Designing a minibinder against a Mariniradius chagasin-domain protein

An exposed edge of a β-sheet poses a chemical problem: its backbone offers hydrogen bonds, but its side chains mix greasy and charged groups, and a partner must displace water from both. The site here belongs to a proteinase inhibitor I42 chagasin domain-containing protein from Mariniradius, and the binder has 85 residues. All structures are computer models, and all effects on binding are predicted from them rather than measured.

Target sequence: MKTLSEPNHGSEQLFQPKEHFKIELTSNPSTGYIWEVTKIDPSMLLMVYEDQIRYTSEKIGLGSLMIFEFEALKSGETDLELIYRRTWDPNSVMNRFYIKIQIQ

Starting binder: MEIEVEVRPDPSSPSGLSARVRVSGELDYEEKKRLLKKVKRAVEEELGAELLPSYKARFRDGTVRFQARTEDGRVIDLEFPIIIQ

This is the structural model for those sequences.
Amino acid sequence: MKTLSEPNHGSEQLFQPKEHFKIELTSNPSTGYIWEVTKIDPSMLLMVYEDQIRYTSEKIGLGSLMIFEFEALKSGETDLELIYRRTWDPNSVMNRFYIKIQIQ
Amino acid sequence: MEIEVEVRPDPSSPSGLSARVRVSGELDYEEKKRLLKKVKRAVEEELGAELLPSYKARFRDGTVRFQARTEDGRVIDLEFPIIIQ
């Protein structure tokens, strides 16, 4: 299973129908910021798993890893966008993750 | 890892079902996937009907939200804590 992370922002990805992939993104839950999927075409992609794993890092202290898993559904081109923002303030955007996806 | 799943009828739940999950320790990704397969089977057994292969799951703050559909379109939406013994 392919795993994408922050360095893959802005990339173009190729998958086959029924193929699964993960996106792993860092977050700091103590600030109220979380990653949310804000652009997805449900005819092309299905989010099948969402998780948040807390950890302690000597570099950044308490943090978390947000994991999103998707299934590619049918052939075509689609986009996927996630926004790092506070849930109560959609205008609080701190970061963005975007990929273009080809399903063949 | 020990994973125990119980699904039962629950008239107070929007889906008419509730789930109880007990585990022997912290779960990694593969163990969480195994937990979800057990939940799916337990739901199917309780309903007497198969769920579509694709389901959605969210793990957050020690709670799981599990969303699935039967072939005839019934929506199953469960939310339950993971109890570590």
């Amino acid at each position: 299973m392919k795993t994408l992370s922050e360095p893959n922002h802005g990339s173009e990805q190729l998958f086959q129908p029924k193929e699964h992939f993960k996106i792993e993104l860092t977050s700091n839950p103590s600030t109220g910021y979380i990653w949310e999927v804000t652009k997805i075409d449900p005819s092309m992609l299905l989010m099948v798993y969402e998780d948040q794993i807390r950890y302690t890092s000597e570099k950044i202290g308490l943090g978390s890893l947000m994991i999103f898993e998707f299934e590619a559904l049918k052939s075509g081109e689609t986009d996927l966008e996630l926004i790092y923002r506070r849930t109560w303030d959609p205008n609080s955007v701190m970061n963005r993750f975007y990929i273009k996806i080809q399903i063949q | 890892m020990e994973i125990e799943v119980e699904v039962r009828p629950d008239p107070s739940s929007p889906s008419g079902l509730s789930a109880r999950v007990r585990v022997s320790g912290e779960l990694d990704y593969e163990e969480k996937k195994r937990l979800l397969k057990k939940v799916k089977r337990a739901v199917e057994e309780e309903l007497g009907a198969e769920l579509l292969p694709s389901y959605k799951a969210r793990f957050r703050d020690g709670t799981v939200r599990f969303q699935a559909r039967t072939e005839d379109g019934r929506v199953i939406d469960l939310e339950f804590p993971i109890i570590i013994q």

At the outset, the binder's third strand pairs with the target's backbone at Val48 and Glu50, while its first helix lies against target Lys22, Tyr49, Asp51 and Glu69. Every mutation below is in the binder. Each candidate is compared with the parent sequence, meaning the best design up to that point.

The first candidate carries A57Y and R58H. In silico, its affinity declines sharply relative to the parent sequence. Both positions lie in strand 3, where Ala57 makes backbone hydrogen bonds to target Val48 and Glu50, and Arg58 rests against Glu50. The variant has no reliable bound model. A bulky tyrosine may disturb the pairing, and histidine is a shorter, mostly neutral partner for an acid.

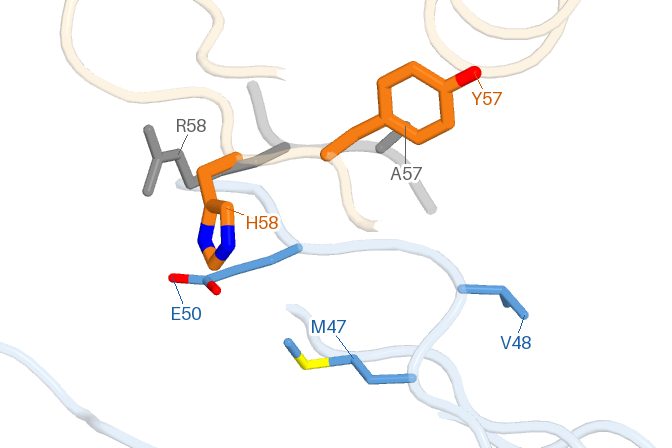
A57Y and R58H near target Met47, Val48 and Glu50, with old side chains gray, new ones orange and target residues blue. In every panel, a dashed line is a polar contact in that particular model; the discussion ignores those that don't recur across predictions.

After R58K and F59R, the binder is predicted to bind more loosely. In the parent sequence, Phe59 of strand 3 lies against target Tyr49 and Asp51 and pairs its backbone with Glu50. Lysine preserves the charge at 58, so a long cation replacing the ring is the more obvious suspect, but the mutations are not separated and their placement is uncertain.

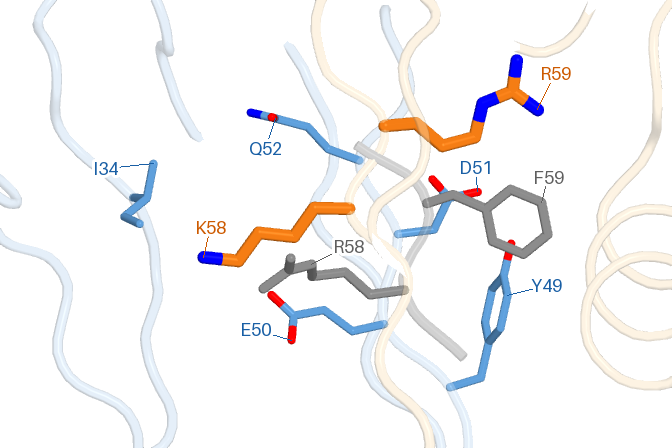
R58K and F59R with target Ile34, Tyr49, Glu50, Asp51 and Gln52.

The binder bearing K38R and F59L is predicted to stick to the target less well than the parent sequence. Lys38, in helix 1, has no lasting target contact. Leucine keeps position 59 hydrophobic but lacks a flat face for target Tyr49, so greasiness alone may not suffice. No dependable complex is available to check this.

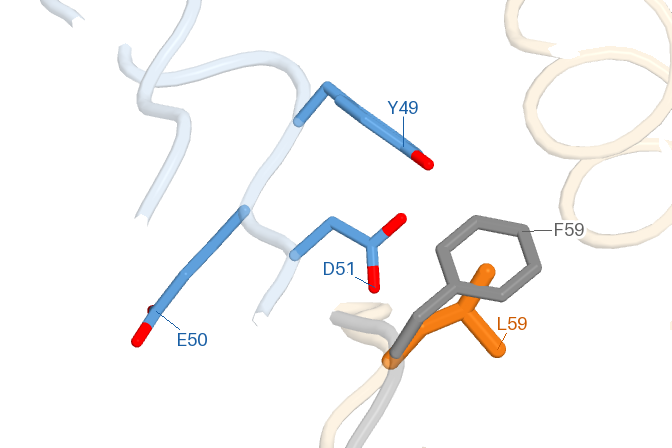
F59L beside target Tyr49, Glu50 and Asp51.

For L36M, F59W and D61G together, the computed verdict is reduced binding, with no well-defined arrangement on the target. Leu36 of helix 1 and Phe59 both contact target Tyr49 in the parent sequence, while loop residue Asp61 only grazes target Arg54. A larger ring could crowd the tyrosine, though the flexible methionine or glycine could also be responsible.

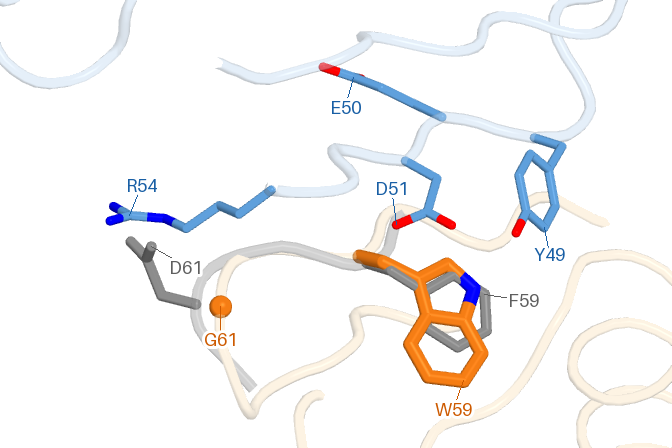
F59W and D61G, overlaid on the parent's pose, with target Tyr49, Glu50, Asp51 and Arg54.

Introducing K33M and K56L is expected to lower binding greatly. Lys33, in helix 1, lies along target Tyr49 and forms a salt bridge with Glu69, while Lys56, in strand 3, touches target Leu46. Methionine can mimic the lysine's hydrocarbon stem but not its charge. The variant cannot be placed reliably, and this pair alone does not show which mutation matters.

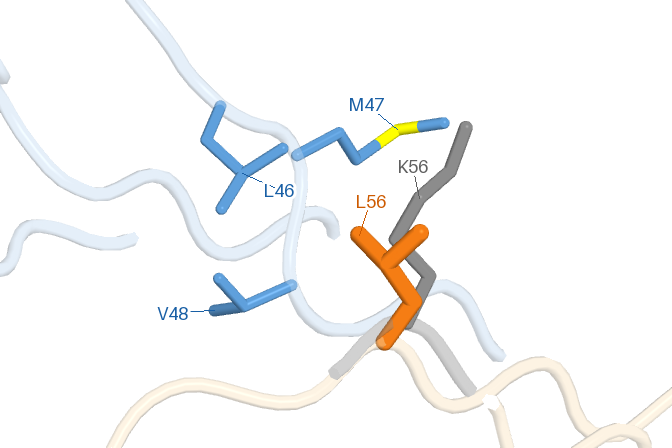
K56L near target Leu46, Met47 and Val48.

With Y55W and F59N, the in silico affinity is about on par with the parent sequence. Asn59 keeps the contact with target Tyr49 and the backbone pairing with Glu50, and it hydrogen-bonds to Asp51. Loop residue Tyr55 only brushes target Val48, and Trp55 finds no regular partner. Binder Ser54 loses its hydrogen bond to target Glu71, and Lys56 leaves Leu46. The new polar bond may offset these losses, so an aromatic ring at 59 appears dispensable in this setting. The parent sequence is retained.

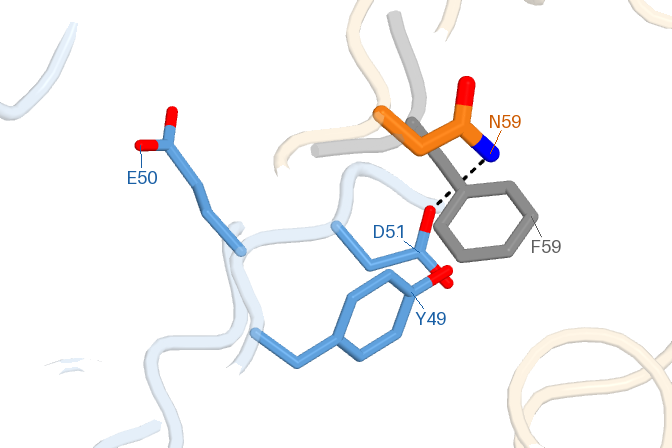
F59N with target Tyr49, Glu50 and Asp51.

After K56F and R58Y, the binder is expected to bind much more loosely. Aromatic rings replace the flexible cations that touch target Leu46 and Glu50, and no credible complex results. The rings may be hard to accommodate along the paired strand, and Tyr58 gives up a positive charge beside an acid.

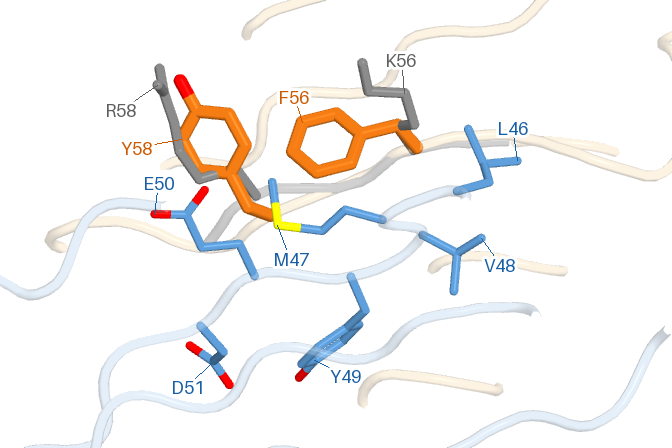
K56F and R58Y, overlaid on the parent's pose, with target residues Leu46 through Asp51.

The binder bearing Y29F, K33E and R60M is predicted to hold the target far less well than the parent sequence. Tyr29, in helix 1, nestles against target Lys22 and Tyr49 and hydrogen-bonds to Glu69, a bond that needs the hydroxyl phenylalanine lacks. Glu33 would put a negative charge near that same acid, and Met60 cannot keep the salt bridge from strand 3 to target Glu50. The bound geometry is unresolved, but losing these polar links together is a plausible cause.

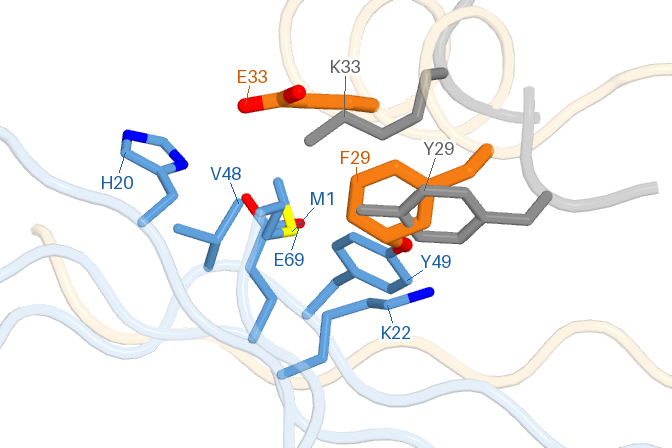
Y29F and K33E among target Met1, His20, Lys22, Val48, Tyr49 and Glu69.

For E2R with K56L, the computed verdict is greatly improved binding. Position 2, in a loop, has no stable target contact before or after. Where Lys56 touches target Leu46, Leu56 settles against Met47 and Val48, a nonpolar stretch that should suit a compact hydrophobic side chain. This makes K56L the likelier contributor, although Arg2 could help through overall charge. It also casts suspicion on K33M in the earlier pairing with K56L. Both mutations enter the parent sequence.

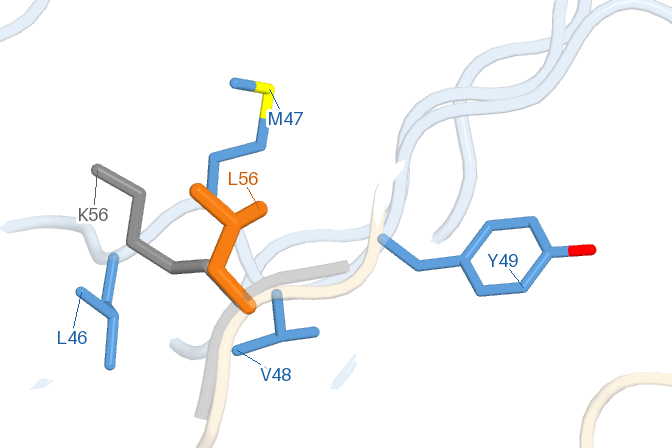
K56L with target Leu46, Met47, Val48 and Tyr49.

Introducing K33E and L56S is expected to lower binding sharply. Glutamate reverses the charge that pairs with target Glu69, and serine is too small and polar to cover Met47 and Val48 as leucine does. Either could account for the decline, and the modelling yields no trustworthy complex to distinguish them.

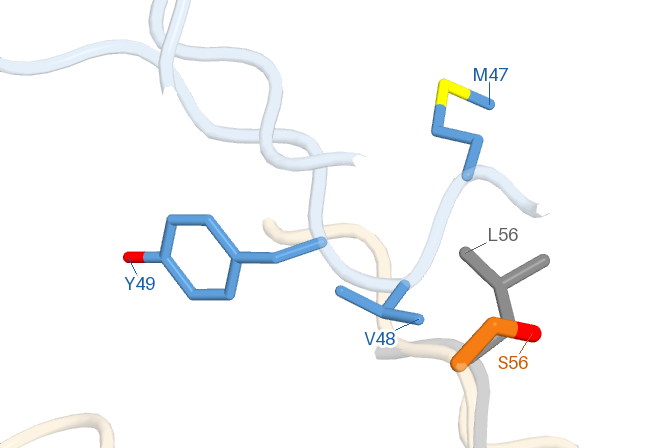
L56S beside target Met47, Val48 and Tyr49.

With Y29L and F59R, the in silico affinity falls far below that of the parent sequence. Both rings flanking target Tyr49 disappear, along with the hydroxyl that bonds to Glu69. The new contacts cannot be established. Both candidates containing Arg59 fare poorly, which suggests that the neighboring target Asp51 is not enough to make a cation welcome there.

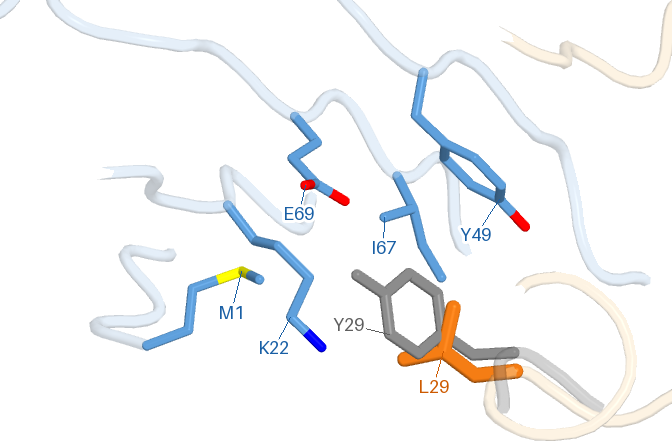
Y29L, overlaid on the parent's pose, with target Met1, Lys22, Tyr49, Ile67 and Glu69.

After Y29K and Y55H, the binder is predicted to bind far more loosely and has no clear docking position. Tyr55 makes only glancing contact with target Val48, so position 29 is the stronger suspect. Lysine could in principle pair with target Glu69, but it gives up the ring and brings a positive charge toward target Lys22.

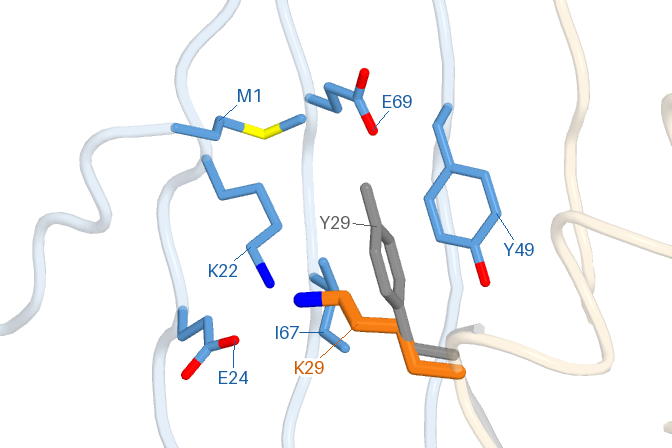
Y29K, overlaid on the parent's pose, with target Met1, Lys22, Glu24, Tyr49, Ile67 and Glu69.

The binder bearing L27M and L78I is predicted to stick to the target better than the parent sequence. Neither position 27, in a loop, nor 78, in strand 5, holds a target contact before or after. Leu56, however, now also reaches target Tyr49. A small adjustment of the binder's own packing may be responsible, though that is an inference. Both mutations are carried forward.

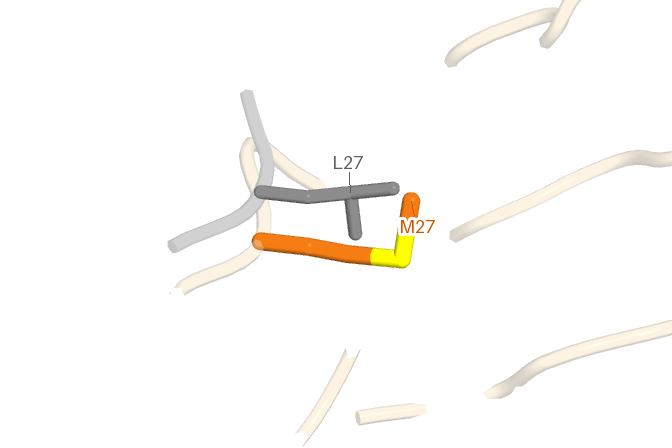
L27M, with no target residue near enough to draw.

For E30D, K37E and E50K, the computed verdict is improved binding. Binder positions 30 and 37 lie in helix 1, and binder position 50 in a loop. None has a persistent target contact with either side chain, so the contacts do not explain the gain. All three join the parent sequence.

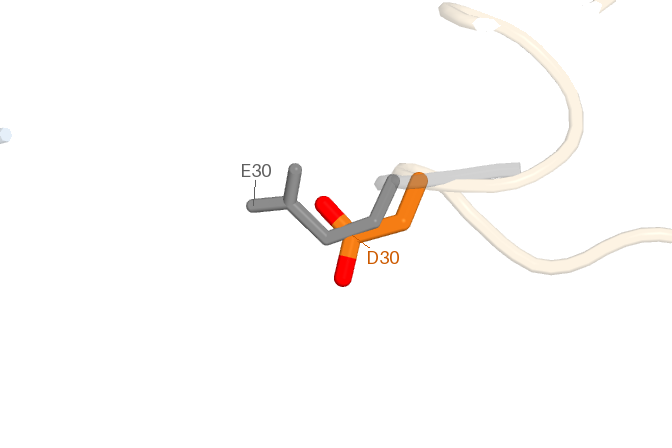
E30D, with no target residue within drawing range.

Introducing Y55I, R58H and R60G is expected to lower binding severely, and the variant has no convincing bound structure. In the current parent sequence, Arg58 forms the salt bridge to target Glu50, Arg60 no longer engages the target consistently, and Tyr55 skims Met47 and Val48. Histidine would probably forfeit that bridge, while glycine may loosen strand 3.

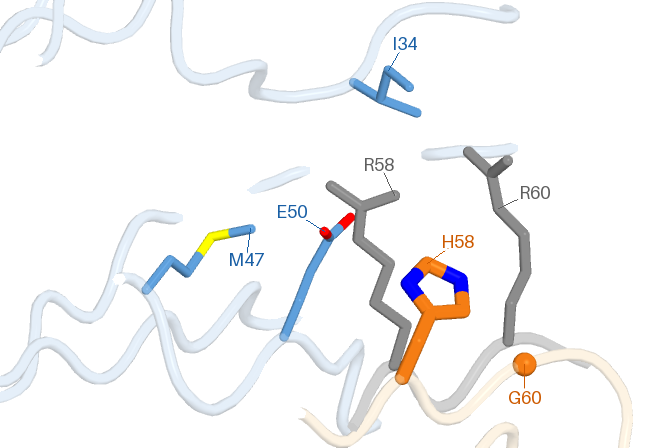
R58H and R60G with target Ile34, Met47 and Glu50.

With K33E, A57D and F59L, the in silico affinity drops far below that of the parent sequence. Glu33 would face target Glu69, Asp57 adds an acid where the backbone pairs with Val48 and Glu50, and Leu59 removes a ring from Tyr49. Repulsion from this acidic surface is a reasonable explanation, although no reliable complex supports it.

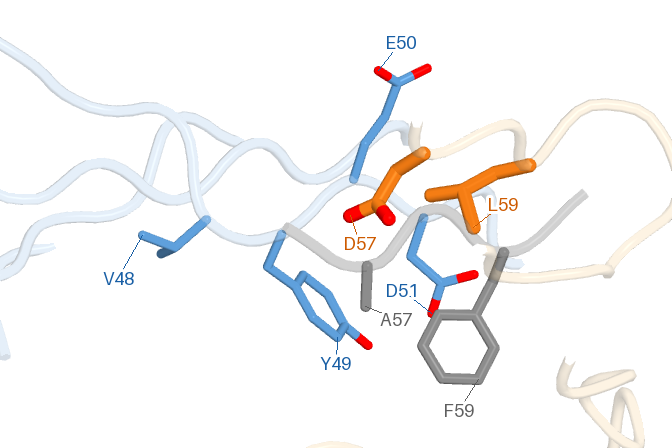
A57D and F59L, overlaid on the parent's pose, with target Val48, Tyr49, Glu50 and Asp51.

The best design overall carries E2R, L27M, E30D, K37E, E50K, K56L and L78I. It is predicted to bind far better than the starting design, and its interface is modelled with confidence.

Final binder: MRIEVEVRPDPSSPSGLSARVRVSGEMDYDEKKRLLEKVKRAVEEELGAKLLPSYLARFRDGTVRFQARTEDGRVIDIEFPIIIQ

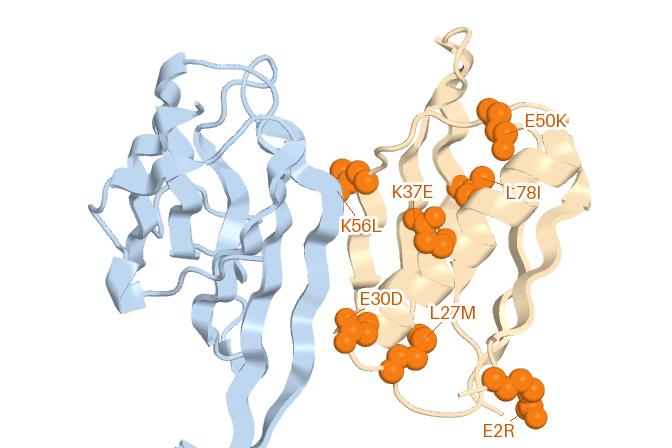
The final complex, with the target pale blue, the binder pale orange and side chains that differ from the start as orange spheres.

The predictions favor a binder that pairs its backbone with target Val48 and Glu50, through positions 57 and 59, and surrounds target Tyr49 with Tyr29, Lys33, Leu36, Leu56 and Phe59. Position 56 appears to suit a medium-sized aliphatic side chain against Met47 and Val48, and position 57 a small one. At 59, phenylalanine is retained and asparagine seems tolerated, whereas candidates with leucine, tryptophan or arginine all fare worse.

The target's acids are matched by cations and hydrogen-bond donors on the binder: Tyr29 and Lys33 for Glu69, Lys32 for Asp51, Arg58 for Glu50, and Ser54 for Glu71. The predictions argue against replacing Tyr29, Lys33 or Arg58, placing acids at 33 or 57, or putting rings at 56 and 57. Because every mutation is tested in combination, these preferences for individual positions remain inferences.